A phenylalanine on a β-strand marks this site on a TonB C-terminal domain-containing protein from unclassified Flavobacteriales. A valine follows it, and charged residues and a helix lie nearby.

Target sequence, possibly one domain of the protein: METRIGKYTGRLFAISLLLFLGFSQAHAQKNLISDQEEVIQAAAKVMETAMKEGSLLELKNEHKLTGSYILDVTIRNKGEVVSIFVVERDGGSIEFQNLLKDHIKSMKMGFRMPKNKNYKFRYKFNFDE

Starting design, a 63-residue minibinder: MKKLREDADDDRYQFEVLANSPQELQSYLKYLQKKYKVVKVEQEGNYYLFYVYDKEEEEEEDE

In silico complex, binder last:
Amino acid sequence: METRIGKYTGRLFAISLLLFLGFSQAHAQKNLISDQEEVIQAAAKVMETAMKEGSLLELKNEHKLTGSYILDVTIRNKGEVVSIFVVERDGGSIEFQNLLKDHIKSMKMGFRMPKNKNYKFRYKFNFDE
Amino acid sequence: MKKLREDADDDRYQFEVLANSPQELQSYLKYLQKKYKVVKVEQEGNYYLFYVYDKEEEEEEDE
């Protein structure tokens, strides 16, 4: 009996769903970096940006992190972090180190790499400045 | 003794443990030294972080 409202509601819902799916496609990552030196430089830039104005700066401010940490970080094809090794810690604490490691394990590099190959980079995270 | 974190990267390992007595700590250190090369130990209270490497087969040449 009152079918007009249901009809338009169904059409609007379907249109919104299509727009959402199209938007998701536009955000697909396109950058492939295969050269080892280029990967290292790109990963270092990701960390630098996160430290200066991103999630690592937020982590520092939230927990009042201190110390400097030299980490070896292993990444792979979809930009995920697969392992972290602490090369050196100066100051700070084991607790702050663990907070840092947990955060880095959750990060994505924002670029892709060839499959079946891991890339390792070393970065110094300095929270004393 | 409670094992809290373990991180591994190739032949390098980091073990974080809670040790509540010197005897417990000493027994764990002896265990690690049998299996690994222990290069560094950090302590904060009762928490210990061991930095260890796989033992290299360093056969020195007798030549």

The binder's Asp9, Arg12 and Gln14 gather around that phenylalanine, the target's Phe85. Each variant is made from the best design so far, the incumbent, and compared with it. All mutations are in the binder. Nothing here was measured: structures and effects on binding are model predictions.

## Variant 1: Q14N and E42Q

Together, Q14N and E42Q are predicted to diminish binding sharply. In the incumbent, Gln14 lies against the target's Phe85 and Val86 and hydrogen-bonds to the Val86 backbone, while Glu42 forms a salt bridge with the target's Arg89. Shortening one side chain and neutralizing the other leaves no reliable docking arrangement, and either could be responsible.

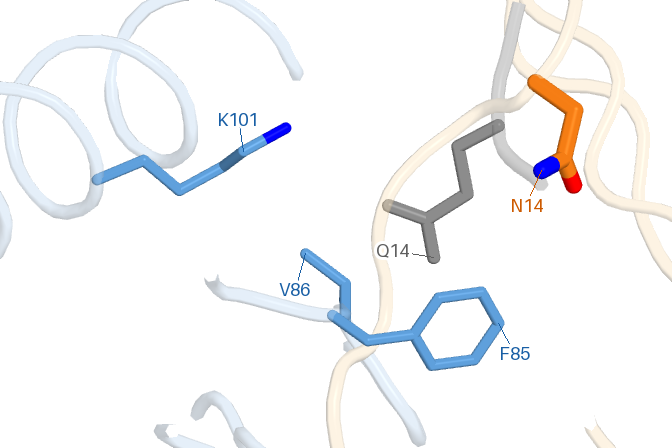
Q14N laid onto the earlier pose near Phe85 and Val86, with the old side chain gray, the new one orange and target residues blue. In every panel, a dashed line is a polar contact in that particular model; some don't hold up in repeat predictions, and the text doesn't count them.

## Variant 2: D9K and E16Q

D9K with E16Q is also predicted to diminish binding greatly. Asp9, on the binder's first strand, normally pairs with the target's Lys120 and hydrogen-bonds to Ser83; Glu16 hydrogen-bonds to the target's Asn98. The variant cannot be placed with confidence. Charge reversal is a plausible cause, since Lys9 would face another lysine.

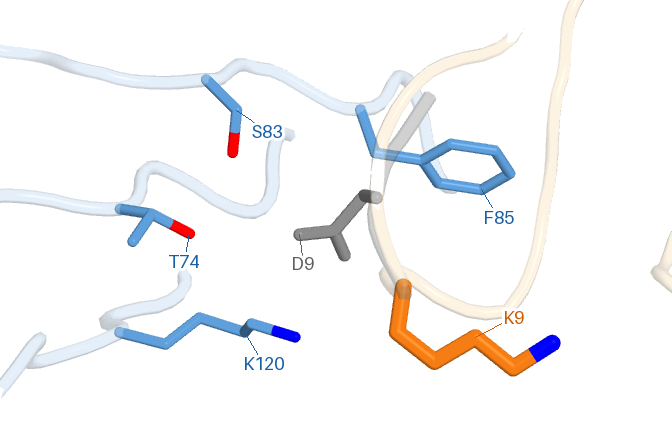
D9K laid onto the earlier pose, with the target's Ser83, Phe85 and Lys120.

## Variant 3: K3L and Q14N

Combining K3L with Q14N is predicted to boost binding. Neither lysine nor leucine at position 3 steadily touches the target. Asn14 keeps the packing and the Val86 backbone hydrogen bond of the longer glutamine, and Glu16 now rests against the target's Ile94. The credit cannot be divided, but asparagine is evidently tolerated, which shifts suspicion in variant 1 toward E42Q. Both mutations enter the incumbent.

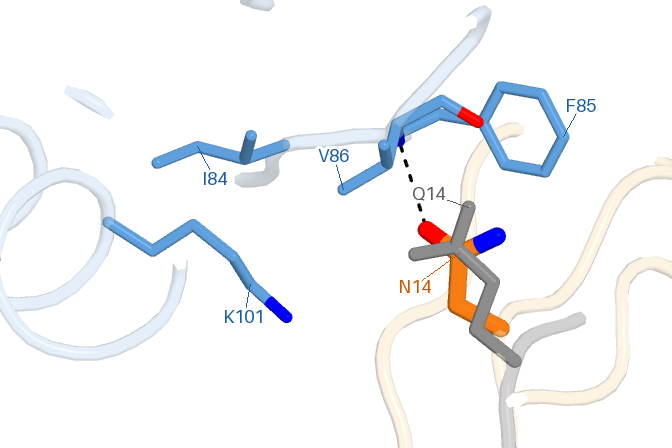
Q14N beside the target's Phe85 and Val86.

## Variant 4: N14V, E16Y and K40R

The set N14V, E16Y and K40R is predicted to diminish binding severely. Val14 still touches the target's Phe85 but loses Val86, having no polar side chain to offer its backbone. Tyr16 stays against Ile94 and trades a hydrogen bond to Asn98 for one to Gln97. Arg40 gives up lysine's faint contact with Glu88, and the binder's Glu42 loses its salt bridge to Arg89. Several losses probably contribute.

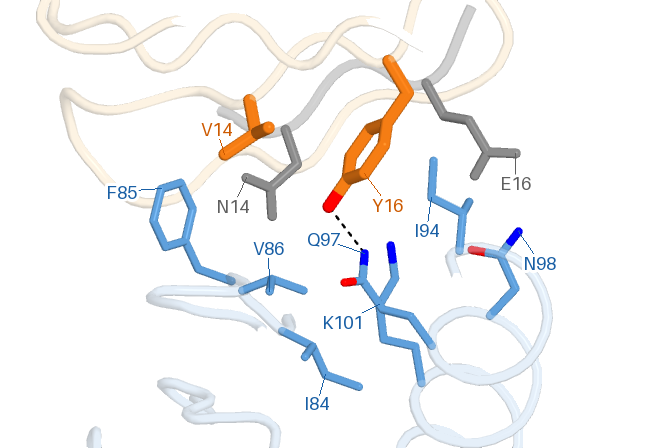
E16Y and N14V among the target's Phe85, Val86, Ile94, Gln97 and Asn98.

## Variant 5: R5Q and R12Y

R5Q plus R12Y is predicted to diminish binding steeply. The incumbent's Arg5 pairs with Asp102 on the target's helix, and Arg12 pairs with Asp72 while lying against Phe85. Neither replacement is charged, so neither can form a salt bridge, which may explain why no dependable complex emerges.

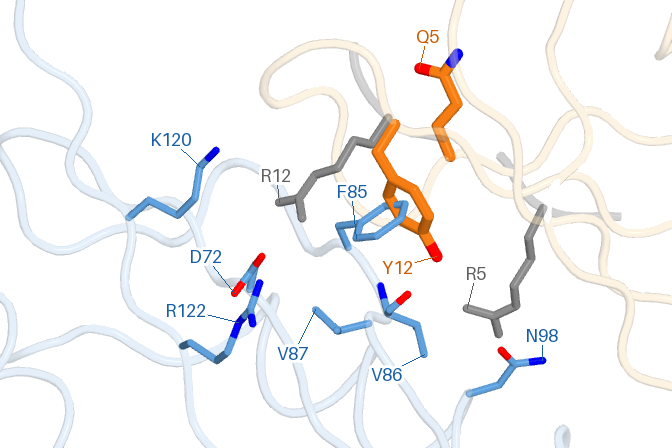
R12Y and R5Q laid onto the earlier pose, with the target's Asp72, Phe85 and Asn98.

## Variant 6: A8S and K40L

With A8S and K40L, binding is predicted to diminish greatly. Ala8 only grazes the target's Ser83, and Lys40 its Glu88, yet the variant has no trustworthy pose. Leucine removes a positive charge near an acid, but such slight contacts do not explain so large an effect.

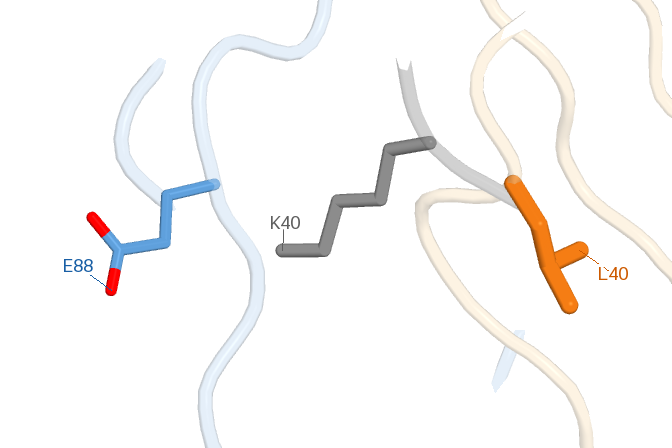
K40L laid onto the earlier pose near the target's Glu88.

## Variant 7: S27G and E42D

S27G and E42D together are predicted to boost binding. Position 27, in the binder's helix, makes no lasting target contact. On the third strand, Asp42 keeps the salt bridge to the target's Arg89, although Glu44 loses its own. The binder's Leu49 now meets Val86, and Tyr51 reaches Val87. The shorter acid may let the sheet sit closer, though its effect is not separated from the glycine's. Both are carried forward.

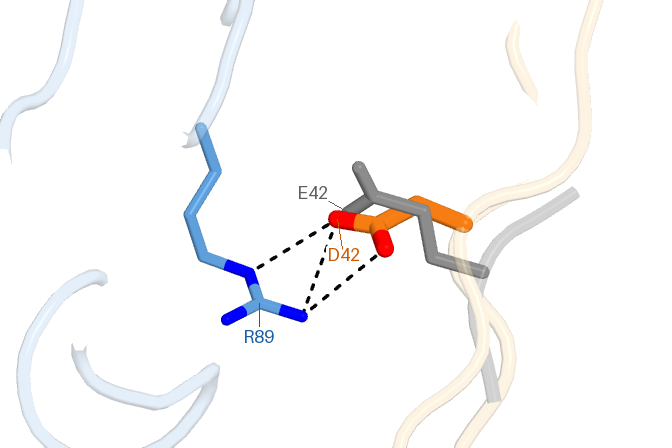
E42D beside the target's Arg89.

## Variant 8: L32F, D42Q and L49A

Introducing L32F, D42Q and L49A is predicted to diminish binding sharply. Position 32 stays clear of the target. Gln42 replaces the salt bridge to the target's Arg89 with a hydrogen bond to its backbone. On the fourth strand, Ala49 loses leucine's contact with Val86 and only brushes Ile94. A charge pair and a nonpolar contact thus disappear together.

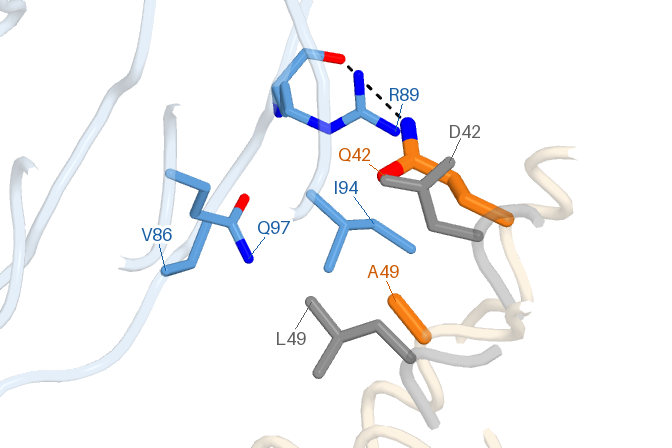
D42Q and L49A with the target's Val86, Arg89 and Ile94.

## Variant 9: D42Q and L49A

Without L32F, the pair D42Q and L49A is still predicted to diminish binding greatly. No convincing arrangement is found once the acid facing the target's Arg89 and the leucine against Val86 are gone. Phe32 is therefore not needed for a large loss.

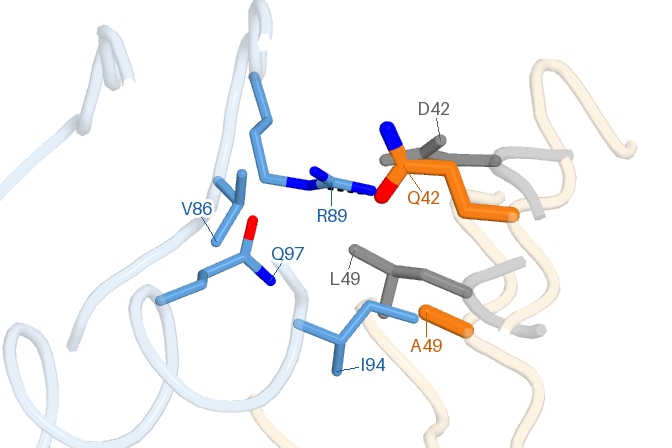
D42Q and L49A near the target's Val86, Arg89 and Ile94.

## Variant 10: Y13I and L49D

Y13I with L49D is predicted to diminish binding severely. Ile13, like the tyrosine, scarcely reaches the target's Phe85. Asp49 leaves Val86 for Ile94 and a hydrogen bond to Gln97, while the binder's Asn14 loses its hold on Phe85 and Val86. A carboxylate beside this nonpolar patch may disturb the center of the interface.

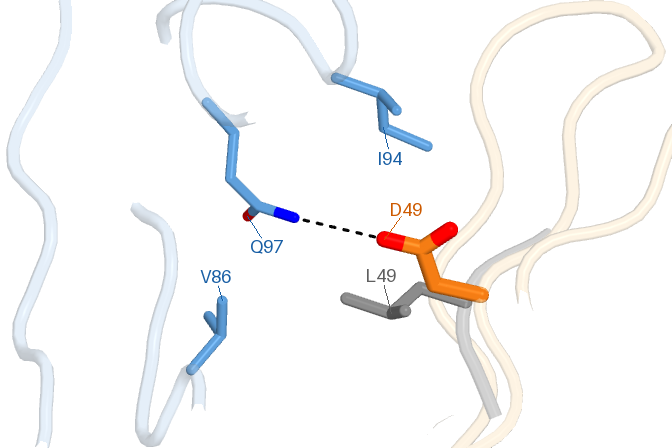
L49D among the target's Val86, Ile94 and Gln97.

## Variant 11: Y13E and Y51F

Binding is predicted to diminish with Y13E and Y51F. Glu13 remains at the fringe of the target's Phe85, and Phe51 covers Val86 and Val87 as the tyrosine does. The contacts do not reveal whether the missing hydroxyl or the added charge is costly.

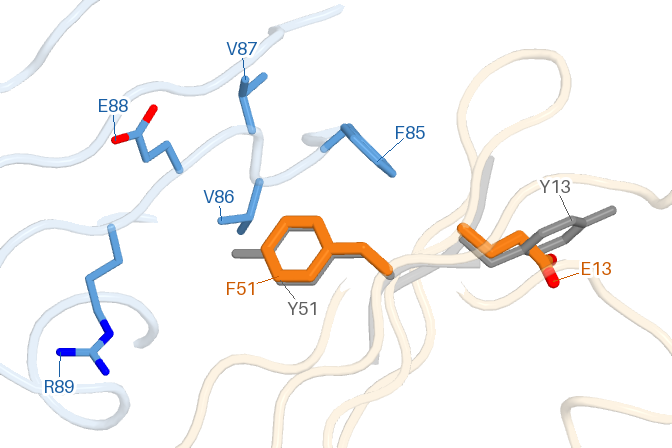
Y51F and Y13E along the target's Phe85, Val86 and Val87.

## Variant 12: D7L and R12Q

D7L and R12Q are jointly predicted to diminish binding steeply. Leucine cannot reproduce the salt bridge from Asp7 to the target's Lys101, nor glutamine the one from Arg12 to Asp72, and the binder's placement becomes uncertain. Removing Arg12 should ease repulsion from the target's nearby Lys120 and Arg122, but any relief seems insufficient.

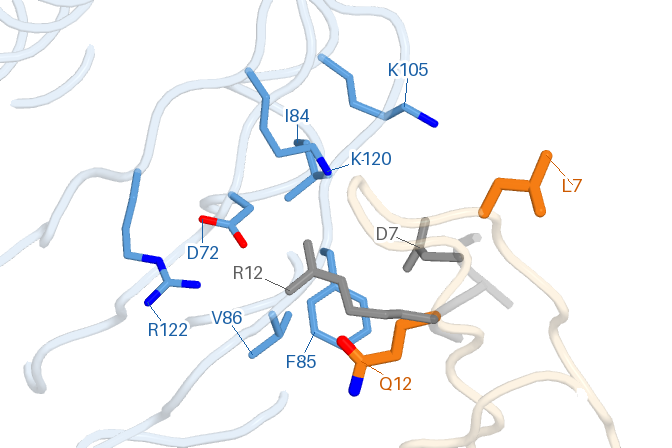
R12Q and D7L laid onto the earlier pose, with the target's Asp72, Phe85, Lys120 and Arg122.

## Variant 13: D7M and E44V

Pairing D7M with E44V is predicted to diminish binding greatly. Asp7 is again removed from opposite the target's Lys101. Glu44 ordinarily nestles against Ser93 and Ile94 and hydrogen-bonds to the Ile94 backbone at the start of the target's helix, a place that often suits a carboxylate. Nonpolar side chains can fill neither polar role, and no reliable pose results.

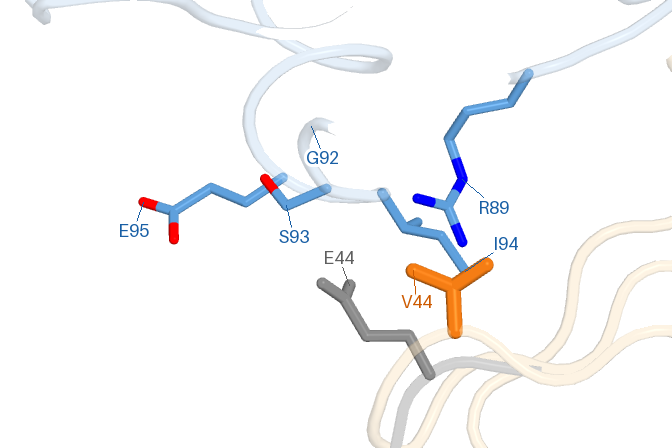
E44V laid onto the earlier pose near the target's Ser93 and Ile94.

## Variant 14: R12Y and Y51F

The combination of R12Y and Y51F is predicted to diminish binding sharply. The binder shifts on the target: Tyr12 lies against Ile84 and Phe85 without the Asp72 salt bridge, and Phe51 moves from Val86 and Val87 to Phe85 and Val86. The binder's Asp9 slips off Phe85, and Asp10 finds Arg76. Arg12 may help fix the binder's alignment, though it is never changed alone.

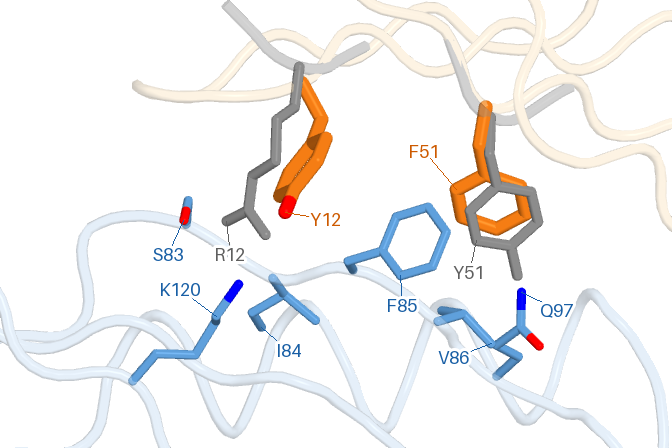
R12Y and Y51F, with the old binder laid onto the new pose beside the target's Ile84, Phe85 and Val86.

## Variant 15: A8R, Y47K and Y51N

A8R, Y47K and Y51N are together predicted to boost binding. Positions 8 and 47 remain marginal, near the target's Ser83 and Ile94 respectively. Asn51 exchanges the ring's packing on Val86 and Val87 for contact with Phe85 and a hydrogen bond to the Val86 backbone. The binder's Asp9 also gains hydrogen bonds to Thr74 and Ser83. A small amide plausibly suits the exposed strand backbone, but the gain belongs to the whole set, which joins the incumbent.

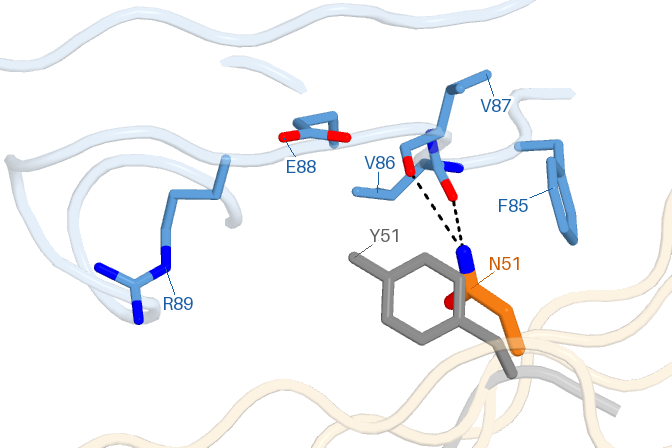
Y51N beside the target's Phe85, Val86 and Val87.

## Variant 16: L49A and E59D

L49A with E59D is predicted to leave binding essentially unchanged. Ala49 again loses the target's Val86 and merely skims Ile94, while position 59 lies in a loop with no steady target contact. Leucine appears dispensable here, perhaps because Asn51 now also bonds to Val86. The incumbent stands.

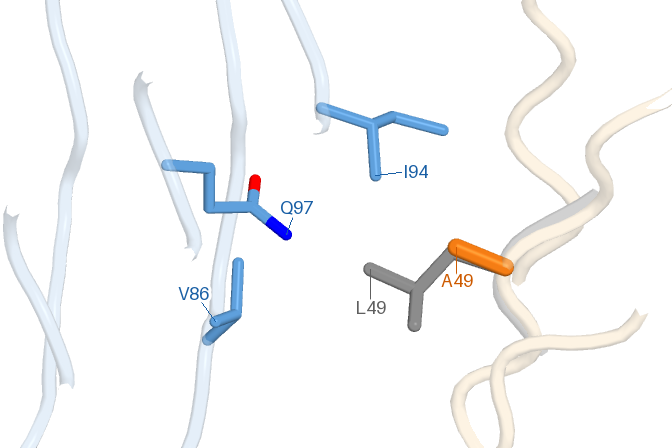
L49A near the target's Val86 and Ile94.

## Variant 17: V41I and D42Q

V41I and D42Q are predicted to diminish binding. Neither residue at position 41 engages the target. Gln42 again swaps the salt bridge with the target's Arg89 for a backbone hydrogen bond, and the binder's Leu49 drifts from Val86 to Ile94. Glu44 takes up the pairing with Arg89, apparently without making good the loss.

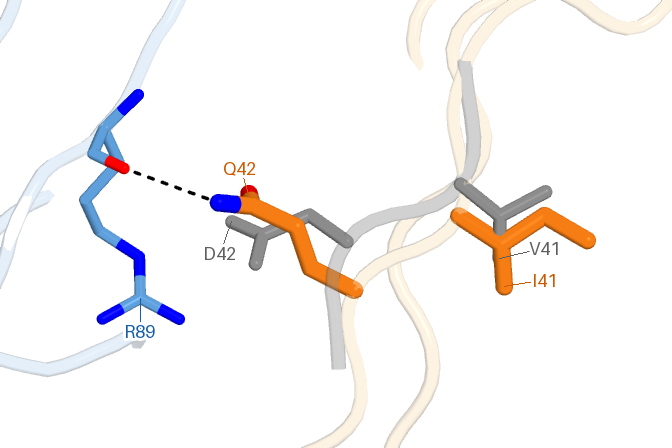
D42Q and V41I near the target's Arg89.

## Variant 18: D42Q and D62E

Accompanied by D62E, D42Q is again predicted to diminish binding. Position 62, in the binder's tail, has no steady target contact. Gln42 bonds to the backbone of the target's Arg89, Glu44 takes over the salt bridge, and Leu49 leaves Val86. The same pattern with a different companion mutation points to the loss of Asp42 as the cause.

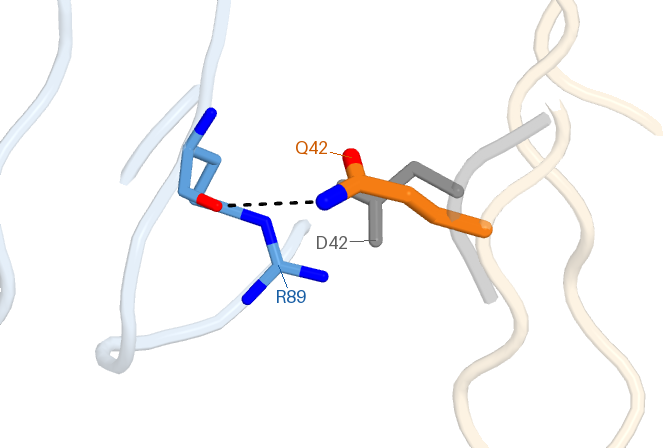
D42Q beside the target's Arg89.

## What the predictions favor

The best design is variant 15, which carries K3L, A8R, Q14N, S27G, E42D, Y47K and Y51N. Its interface is modelled with confidence, and it is predicted to bind far better than the start.

Final sequence: MKLLREDRDDDRYNFEVLANSPQELQGYLKYLQKKYKVVKVDQEGNKYLFNVYDKEEEEEEDE

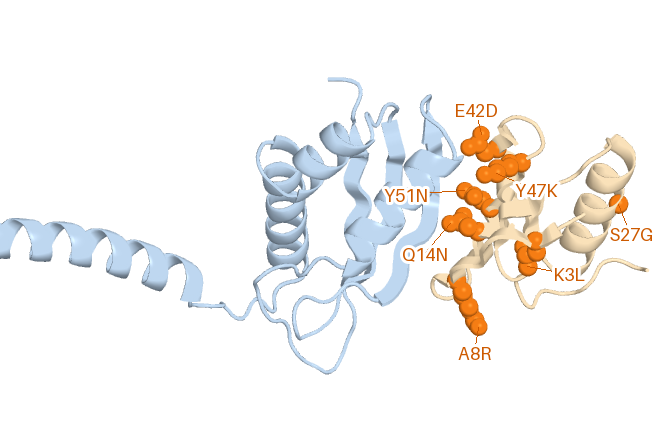
The final complex, with the target pale blue, the binder pale orange and side chains that differ from the start as orange spheres.

At the center, the predictions favor small amides at binder positions 14 and 51, which touch the target's Phe85 and hydrogen-bond to the backbone of Val86. Position 49 accepts leucine or, in the best design, alanine.

Around this center they favor complementary charges. The best-supported is an acid at position 42 facing the target's Arg89, since every variant with glutamine there fares worse. The binder's Arg5, Arg12 and Lys40 meet the target's Asp102, Asp72 and Glu88; its Asp7 meets Lys101, and its Asp9 and Asp10 meet Lys120. Along the target's helix, the binder's Glu16 hydrogen-bonds to Asn98 and its Glu44 to the Ile94 backbone.

The changes to avoid, judged from mutations made in combination, are neutralizing or reversing these charges, placing valine at position 14, and putting an acid at position 49 beside the target's Val86 and Ile94.